The target is Ferredoxin III from Pseudomonadota.

Target sequence: MADFTITLPSGRAWTPKFAESINEEKCIGCGRCFKVCGRDVLQLVGLNDEGERIAVGDDEDDDEYEKKVMTIANPENCVGCEACMKICPKKCYTHSAAQAA

Starting nanobody, numbered sequentially along the chain: EVQLVESGGGLVQPGGSLRLSCTTSTSVSRILEVGWYRQAPGKQRELVASIEMGSYREYADSMKGRFTISRDNARNTVFLEMNNLTTEDTAVYYCNAEDIDYYGYEYHYWGQGTQVTVSS

Predicted complex (target, then binder):
Amino acid sequence: MADFTITLPSGRAWTPKFAESINEEKCIGCGRCFKVCGRDVLQLVGLNDEGERIAVGDDEDDDEYEKKVMTIANPENCVGCEACMKICPKKCYTHSAAQAA
Amino acid sequence: EVQLVESGGGLVQPGGSLRLSCTTSTSVSRILEVGWYRQAPGKQRELVASIEMGSYREYADSMKGRFTISRDNARNTVFLEMNNLTTEDTAVYYCNAEDIDYYGYEYHYWGQGTQVTVSS
């Protein structure tokens, strides 16, 4: 199967790499990837001491979380720009190409 | 642009406590970092405490154990609880928000400050 590839106006080929996974052990929840992704792909969530994801509440600060991590909530919105991977200070992202139709 | 409004300053006796509030004009849960700084007369502005989007907290060494920073997402507010105050804590306290735009450029936003005076 061939990777989905676009020929840019310059004549250069581009193979978009879509966000596949985020390493939750490395993630520090800093939010930088969230700010540069304008496409509603990512969502910050809490992790409890069992590794279970829980919704971030609206009231007082997060006493019930071990930490917060970024997740790929809406992968269908990703366009493969890799901005999230490039700004991540902990190199948490794995990206992959889509298959050509 | 983020607008910040501080409140809760005032006059307090040594050993006393105050709670400062910083209300943000945008959702506080979406700001990368909110913090408290202070500036005493003739001194440089210094970090007191900060809280990141991911809830990591930082405190200046001299405030450790006496000051607590917290965030209430529903009220778009960051709090600084200050305990066991001394005259050396007298300063104007400023709220600061640090954020980045879509291109990754950093921005800092400041409140107007609230006076804290510790005097017997």

All structures and outcomes here are computed predictions, and none has been tested experimentally.

The first candidate carries R30K in the nanobody's CDR1, and the substitution is predicted to be neutral. Arg30 rests against the target's Phe34 and hydrogen-bonds through its backbone to the target's Lys35. Lysine gives up the Phe34 contact but keeps the hydrogen bond, suggesting that the main chain matters more here. The starting design remains the baseline.

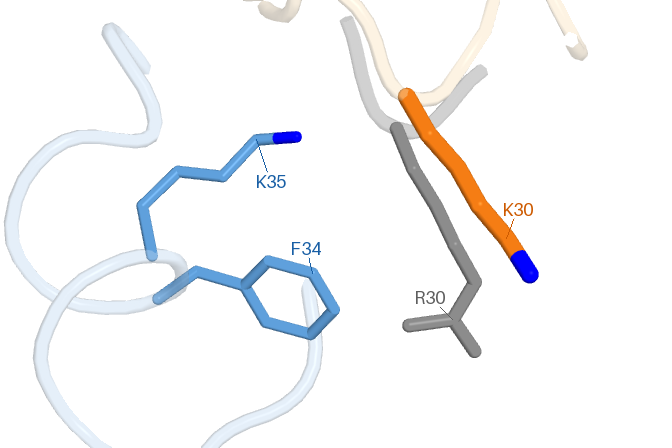
R30K beside target Phe34 and Lys35, with the old side chain in gray, the new one in orange and target residues in blue. In every panel, a dashed line is a polar contact in that particular model; the discussion ignores those that don't recur across predictions.

For E52N in CDR2, the predicted effect is positive. Glu52 has no stable partner, whereas asparagine hydrogen-bonds to the backbone of target Ile28 and lies against target Cys30. A short, neutral amide probably suits this loop's exposed backbone better than a longer acid. Binder Tyr56 also settles against Ile28, while binder Arg30, Met53 and Ser55 lose contacts with target Phe34, Gly31 and Lys68, respectively. This candidate becomes the baseline.

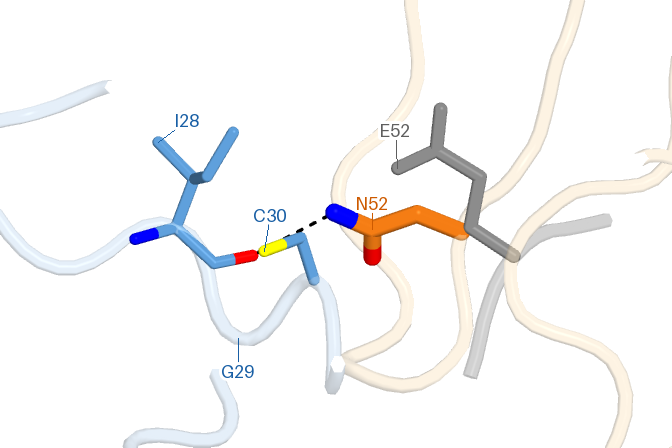
E52N with target Ile28, Gly29 and Cys30.

G54D, also in CDR2, is predicted to be severely damaging. Gly54 forms main-chain hydrogen bonds with target Gly29 and Lys68, and with aspartate there is no reliable model of the complex. Such a close approach between backbones may leave no room for a side chain. Glycine stays.

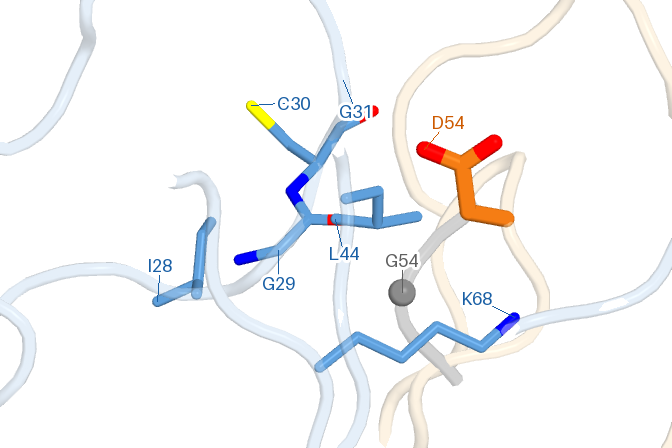
G54D near target Gly29, Cys30 and Lys68.

Together, I31L in CDR1 and Y56T in CDR2 are predicted to boost binding. Neither isoleucine nor leucine at binder position 31 engages the target consistently. At position 56, tyrosine's packing against target Ile28 gives way to a hydrogen bond from threonine to that residue's backbone. The new bond is a plausible explanation, although the pairing prevents assigning credit. Both substitutions enter the baseline.

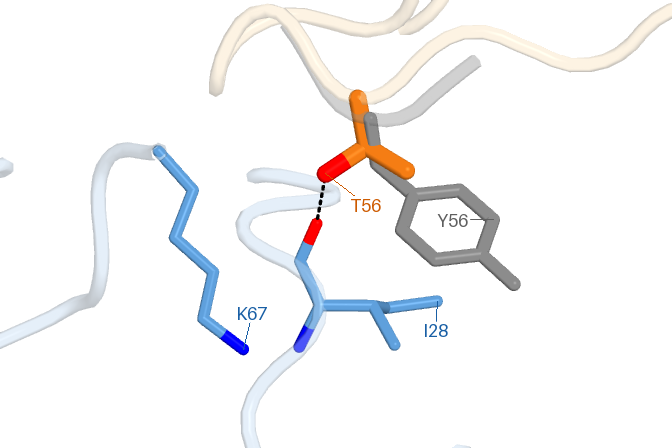
Y56T with target Ile28 and Lys67.

The combination of S55F in CDR2 and D99S in CDR3 is disfavored by the calculation. Phenylalanine reaches target Asp62 and Lys68, where Ser55 has no lasting contact, but serine at 99 forfeits the salt bridge to target Lys35. Binder Ile100 gains contact with target Ile87, while binder Leu32 and Tyr102 lose theirs with target Lys35 and Gly38. The lost charge pair may outweigh the added packing, and neither substitution is kept.

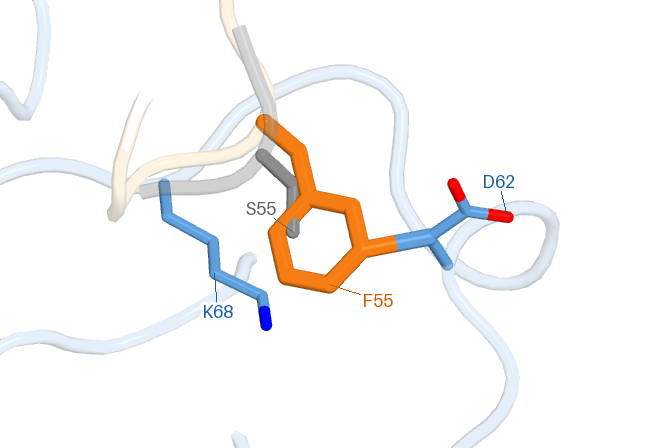
S55F with target Asp62 and Lys68.

With L32F in CDR1, the predicted effect is strongly negative. The binder's leucine nestles against target Gly31, Arg32 and Lys35, where a loop runs into a helix. Phenylalanine yields no dependable binding arrangement, perhaps because its rigid ring is too large for the space. The baseline is unchanged.

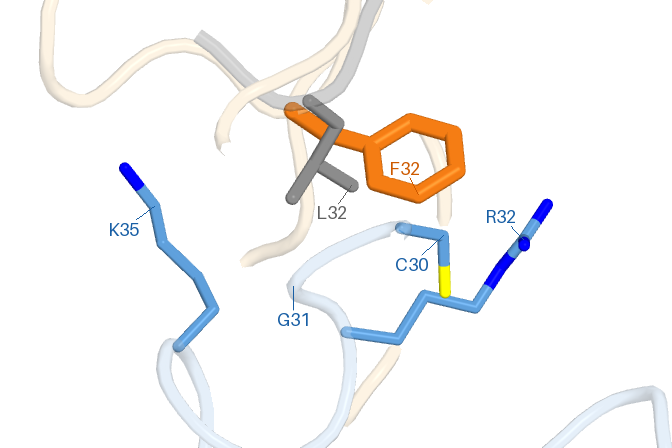
L32F with target Cys30, Gly31, Arg32 and Lys35.

Pairing G54D with I100E in CDR3 is predicted to be highly deleterious. In the baseline, Gly54 bonds to the target's backbone and Ile100 leans on target Arg32 and Lys35, but this candidate cannot be placed with confidence. G54D does the same alone, so the result says little about glutamate at 100. Both are discarded.

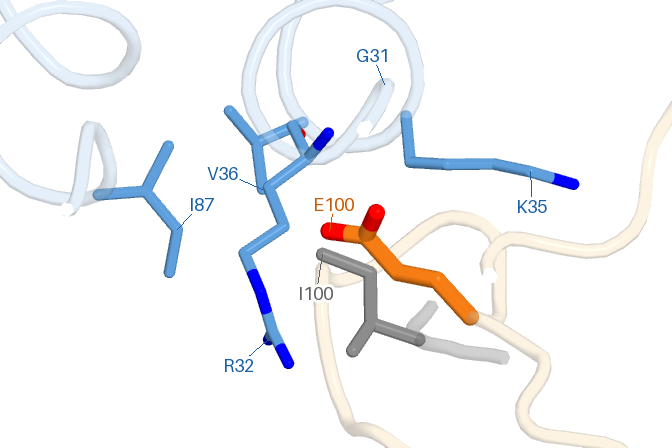
I100E, overlaid on the earlier design's pose, near target Arg32, Lys35 and Ile87.

L32D combined with the reversion T56Y is predicted to diminish binding. Aspartate forms a salt bridge with target Lys35 but lacks leucine's contacts with target Gly31 and Arg32. Tyrosine again packs against target Ile28 in place of threonine's hydrogen bond, and binder Ile100 gains a backbone bond to Lys35. Either substitution could be responsible, and an added salt bridge does not guarantee a better prediction. The baseline stands.

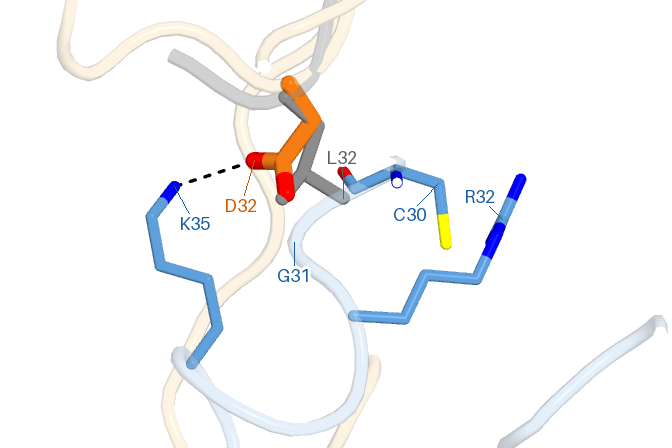
L32D with target Gly31, Arg32 and Lys35.

E106P in CDR3 is predicted to be tolerated. Glu106 forms a salt bridge with target Arg32, and proline offers no contact in its place. That charge pair appears dispensable, but removing it brings no advantage, so glutamate is retained.

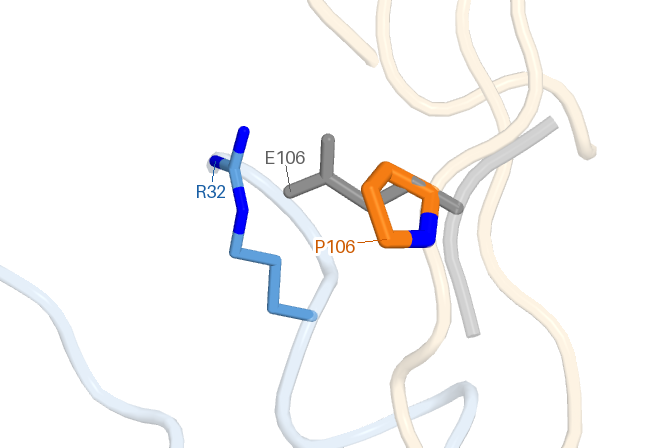
E106P with target Arg32.

The calculation is indifferent to V28I together with R30K, both in CDR1. Binder position 28 has no regular partner as valine or isoleucine, and Lys30 preserves the backbone bond to target Lys35. The binder's framework Arg71 picks up a contact with target Asp62, to no evident benefit. Neither substitution is adopted.

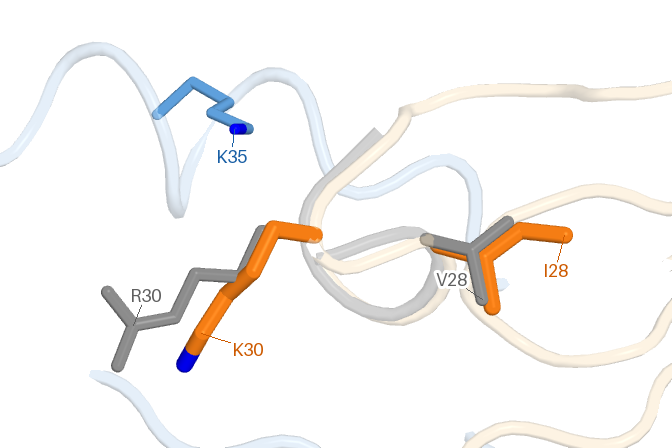
R30K and V28I with target Lys35.

A candidate joining G54D to G104L in CDR3 is strongly disfavored by the calculation. Gly104 only grazes target Val36, while Gly54 bonds to the backbone of target Gly29 and Lys68. Replacing both leaves no credible complex. G54D alone is enough to explain this, so leucine's effect is unknown, and both glycines remain.

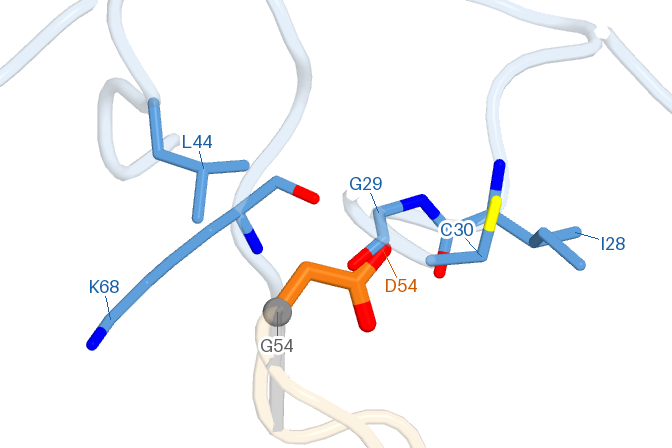
G54D, superimposed on the earlier design's pose, near target Gly29, Cys30 and Lys68.

Shortening the side chain with R30S is predicted to be neutral. Serine makes the same backbone hydrogen bond to target Lys35 as arginine and lysine do, so neither length nor positive charge seems necessary here. The baseline keeps arginine.

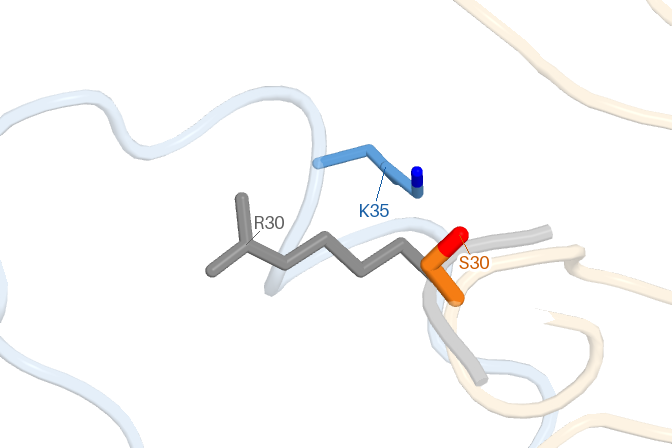
R30S with target Lys35.

The predicted effect of G104R is negative. Where glycine merely brushes target Val36, arginine hydrogen-bonds to the backbone of target Met85, Lys86 and Cys88 and lies against the like-charged Lys91. The whole nanobody shifts: its Leu32 leaves target Gly31 and Lys35 for Ile28 and Pro89, and its Arg30 loses the bond to Lys35. The new contacts apparently do not repay the loss of the old ones, and the candidate is set aside.

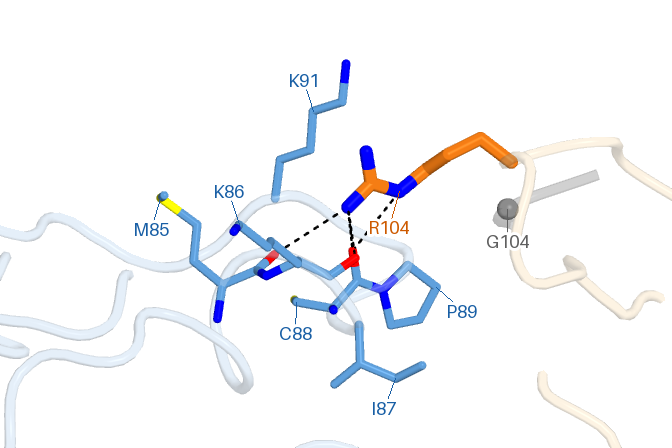
G104R, with the old binder overlaid on the new pose, near target Met85, Lys86, Cys88 and Lys91.

Introducing N52Y and D99A together is predicted to be very damaging. They remove the asparagine that bonds to the backbone of target Ile28 and the aspartate that pairs with target Lys35, and no trustworthy complex emerges. Crowding by tyrosine, the missing charge or both could be the cause. Neither is carried forward.

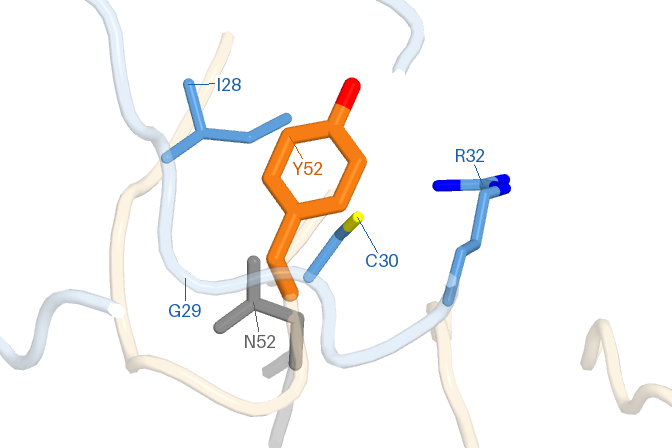
N52Y with target Ile28, Gly29 and Cys30.

G104N is predicted to diminish binding sharply. Glycine's glancing contact with target Val36 hardly explains this, yet with asparagine the nanobody's placement becomes uncertain. Taken with G104R, the result suggests that CDR3 needs glycine's small size or its backbone flexibility here. Gly104 is kept.

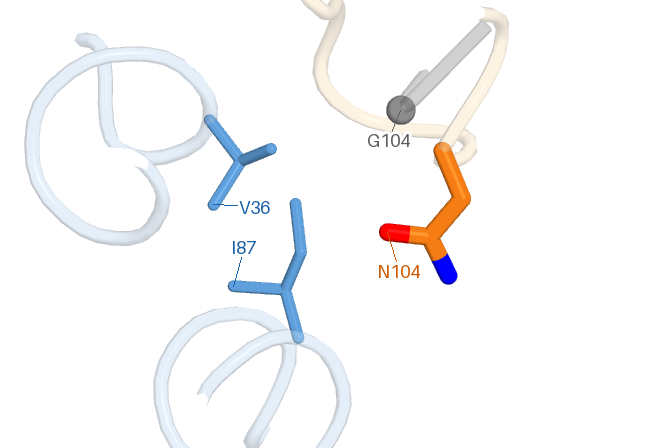
G104N with target Val36 and Ile87.

S55A with I100L is predicted to be tolerated. Alanine touches target Asp62, which serine does not do consistently in the baseline, and leucine keeps isoleucine's packing on target Arg32 and Lys35 while also reaching Ile87. Binder Arg30 and Asn73 gain contacts along the target's acidic stretch from Asp58 to Glu60. These additions bring no computed gain, so the baseline holds.

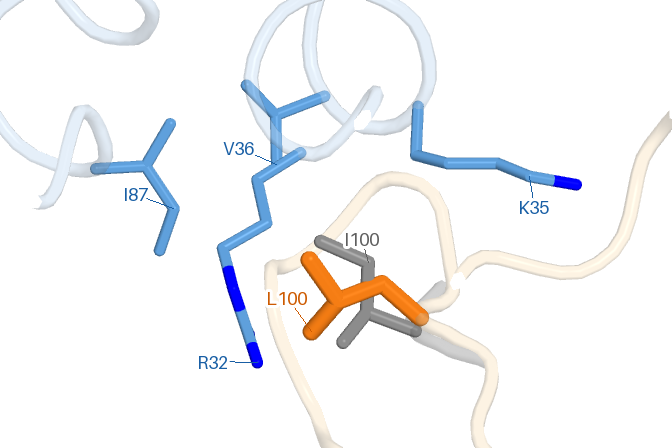
I100L with target Arg32, Lys35 and Ile87.

The calculation heavily disfavors G54E with S55Q. Ser55 has no firm contact to lose, but Gly54 bonds to the backbone of target Gly29 and Lys68, and the candidate has no well-defined binding mode. The resemblance to G54D points toward position 54, though glutamine may contribute. Both are dropped.

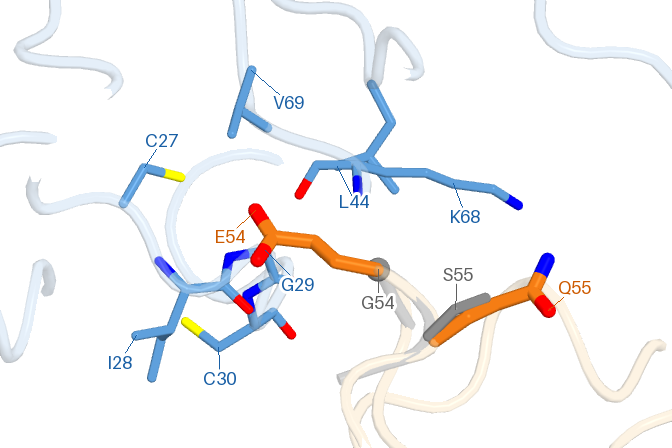
G54E and S55Q, overlaid on the earlier design's pose, near target Ile28, Gly29 and Lys68.

L32N is predicted to be beneficial. In place of leucine's packing against target Gly31, Arg32 and Lys35, asparagine hydrogen-bonds to the backbone of target Cys30 and Gly31 and also to Lys35. Binder Met53 gains contact with target Phe34. The amide is compact, unlike phenylalanine, and can donate hydrogen bonds, unlike aspartate, which may explain its fit. This candidate becomes the baseline.

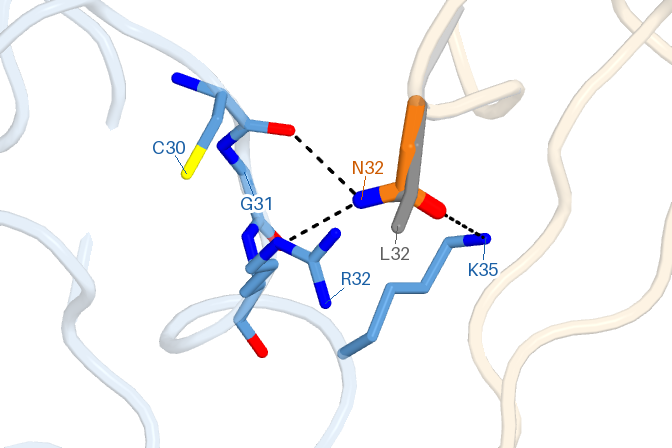
L32N with target Cys30, Gly31, Arg32 and Lys35.

The best design overall carries I31L, L32N, E52N and Y56T. It is favored over the start by a large margin in the calculation, and its interface is modelled with confidence.

Final sequence: EVQLVESGGGLVQPGGSLRLSCTTSTSVSRLNEVGWYRQAPGKQRELVASINMGSTREYADSMKGRFTISRDNARNTVFLEMNNLTTEDTAVYYCNAEDIDYYGYEYHYWGQGTQVTVSS

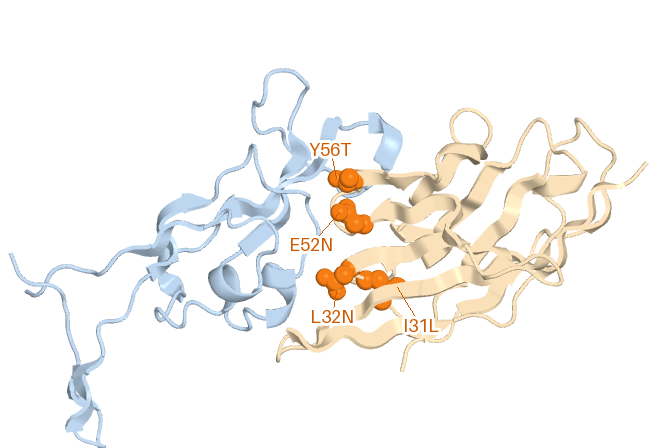
The final complex, with the target in pale blue, the binder in pale orange and side chains that differ from the start as orange spheres.

Above all, the predictions favor small, neutral hydrogen-bonding side chains facing the backbone of the target's Ile28 to Gly31 loop. That means asparagine at binder positions 32 and 52 and probably threonine at 56, with Gly54 allowing the main chains to meet and Met53 packing on target Gly31, Phe34 and Leu44.

On the neighboring target helix, the favored design pairs binder Asp99 with Lys35, sets an aliphatic residue at position 100 against Arg32 and Lys35, and rests Tyr102 on Val36. Binder Glu98 and Glu106 pair with target Arg32, though Glu106 appears optional, and binder Arg57 and Arg71 meet target Asp63 and Asp62. Binder position 30 contributes through its backbone and accepts arginine, lysine or serine.

The predictions argue against replacing the binder's Gly54 or Gly104 and against an aromatic ring at its position 32. Bulk at 52 and loss of the acid at 99 also look risky, although each is tested only in combination. Extra contacts alone are a poor guide, especially when they pull the nanobody away from the target's Gly31 and Lys35.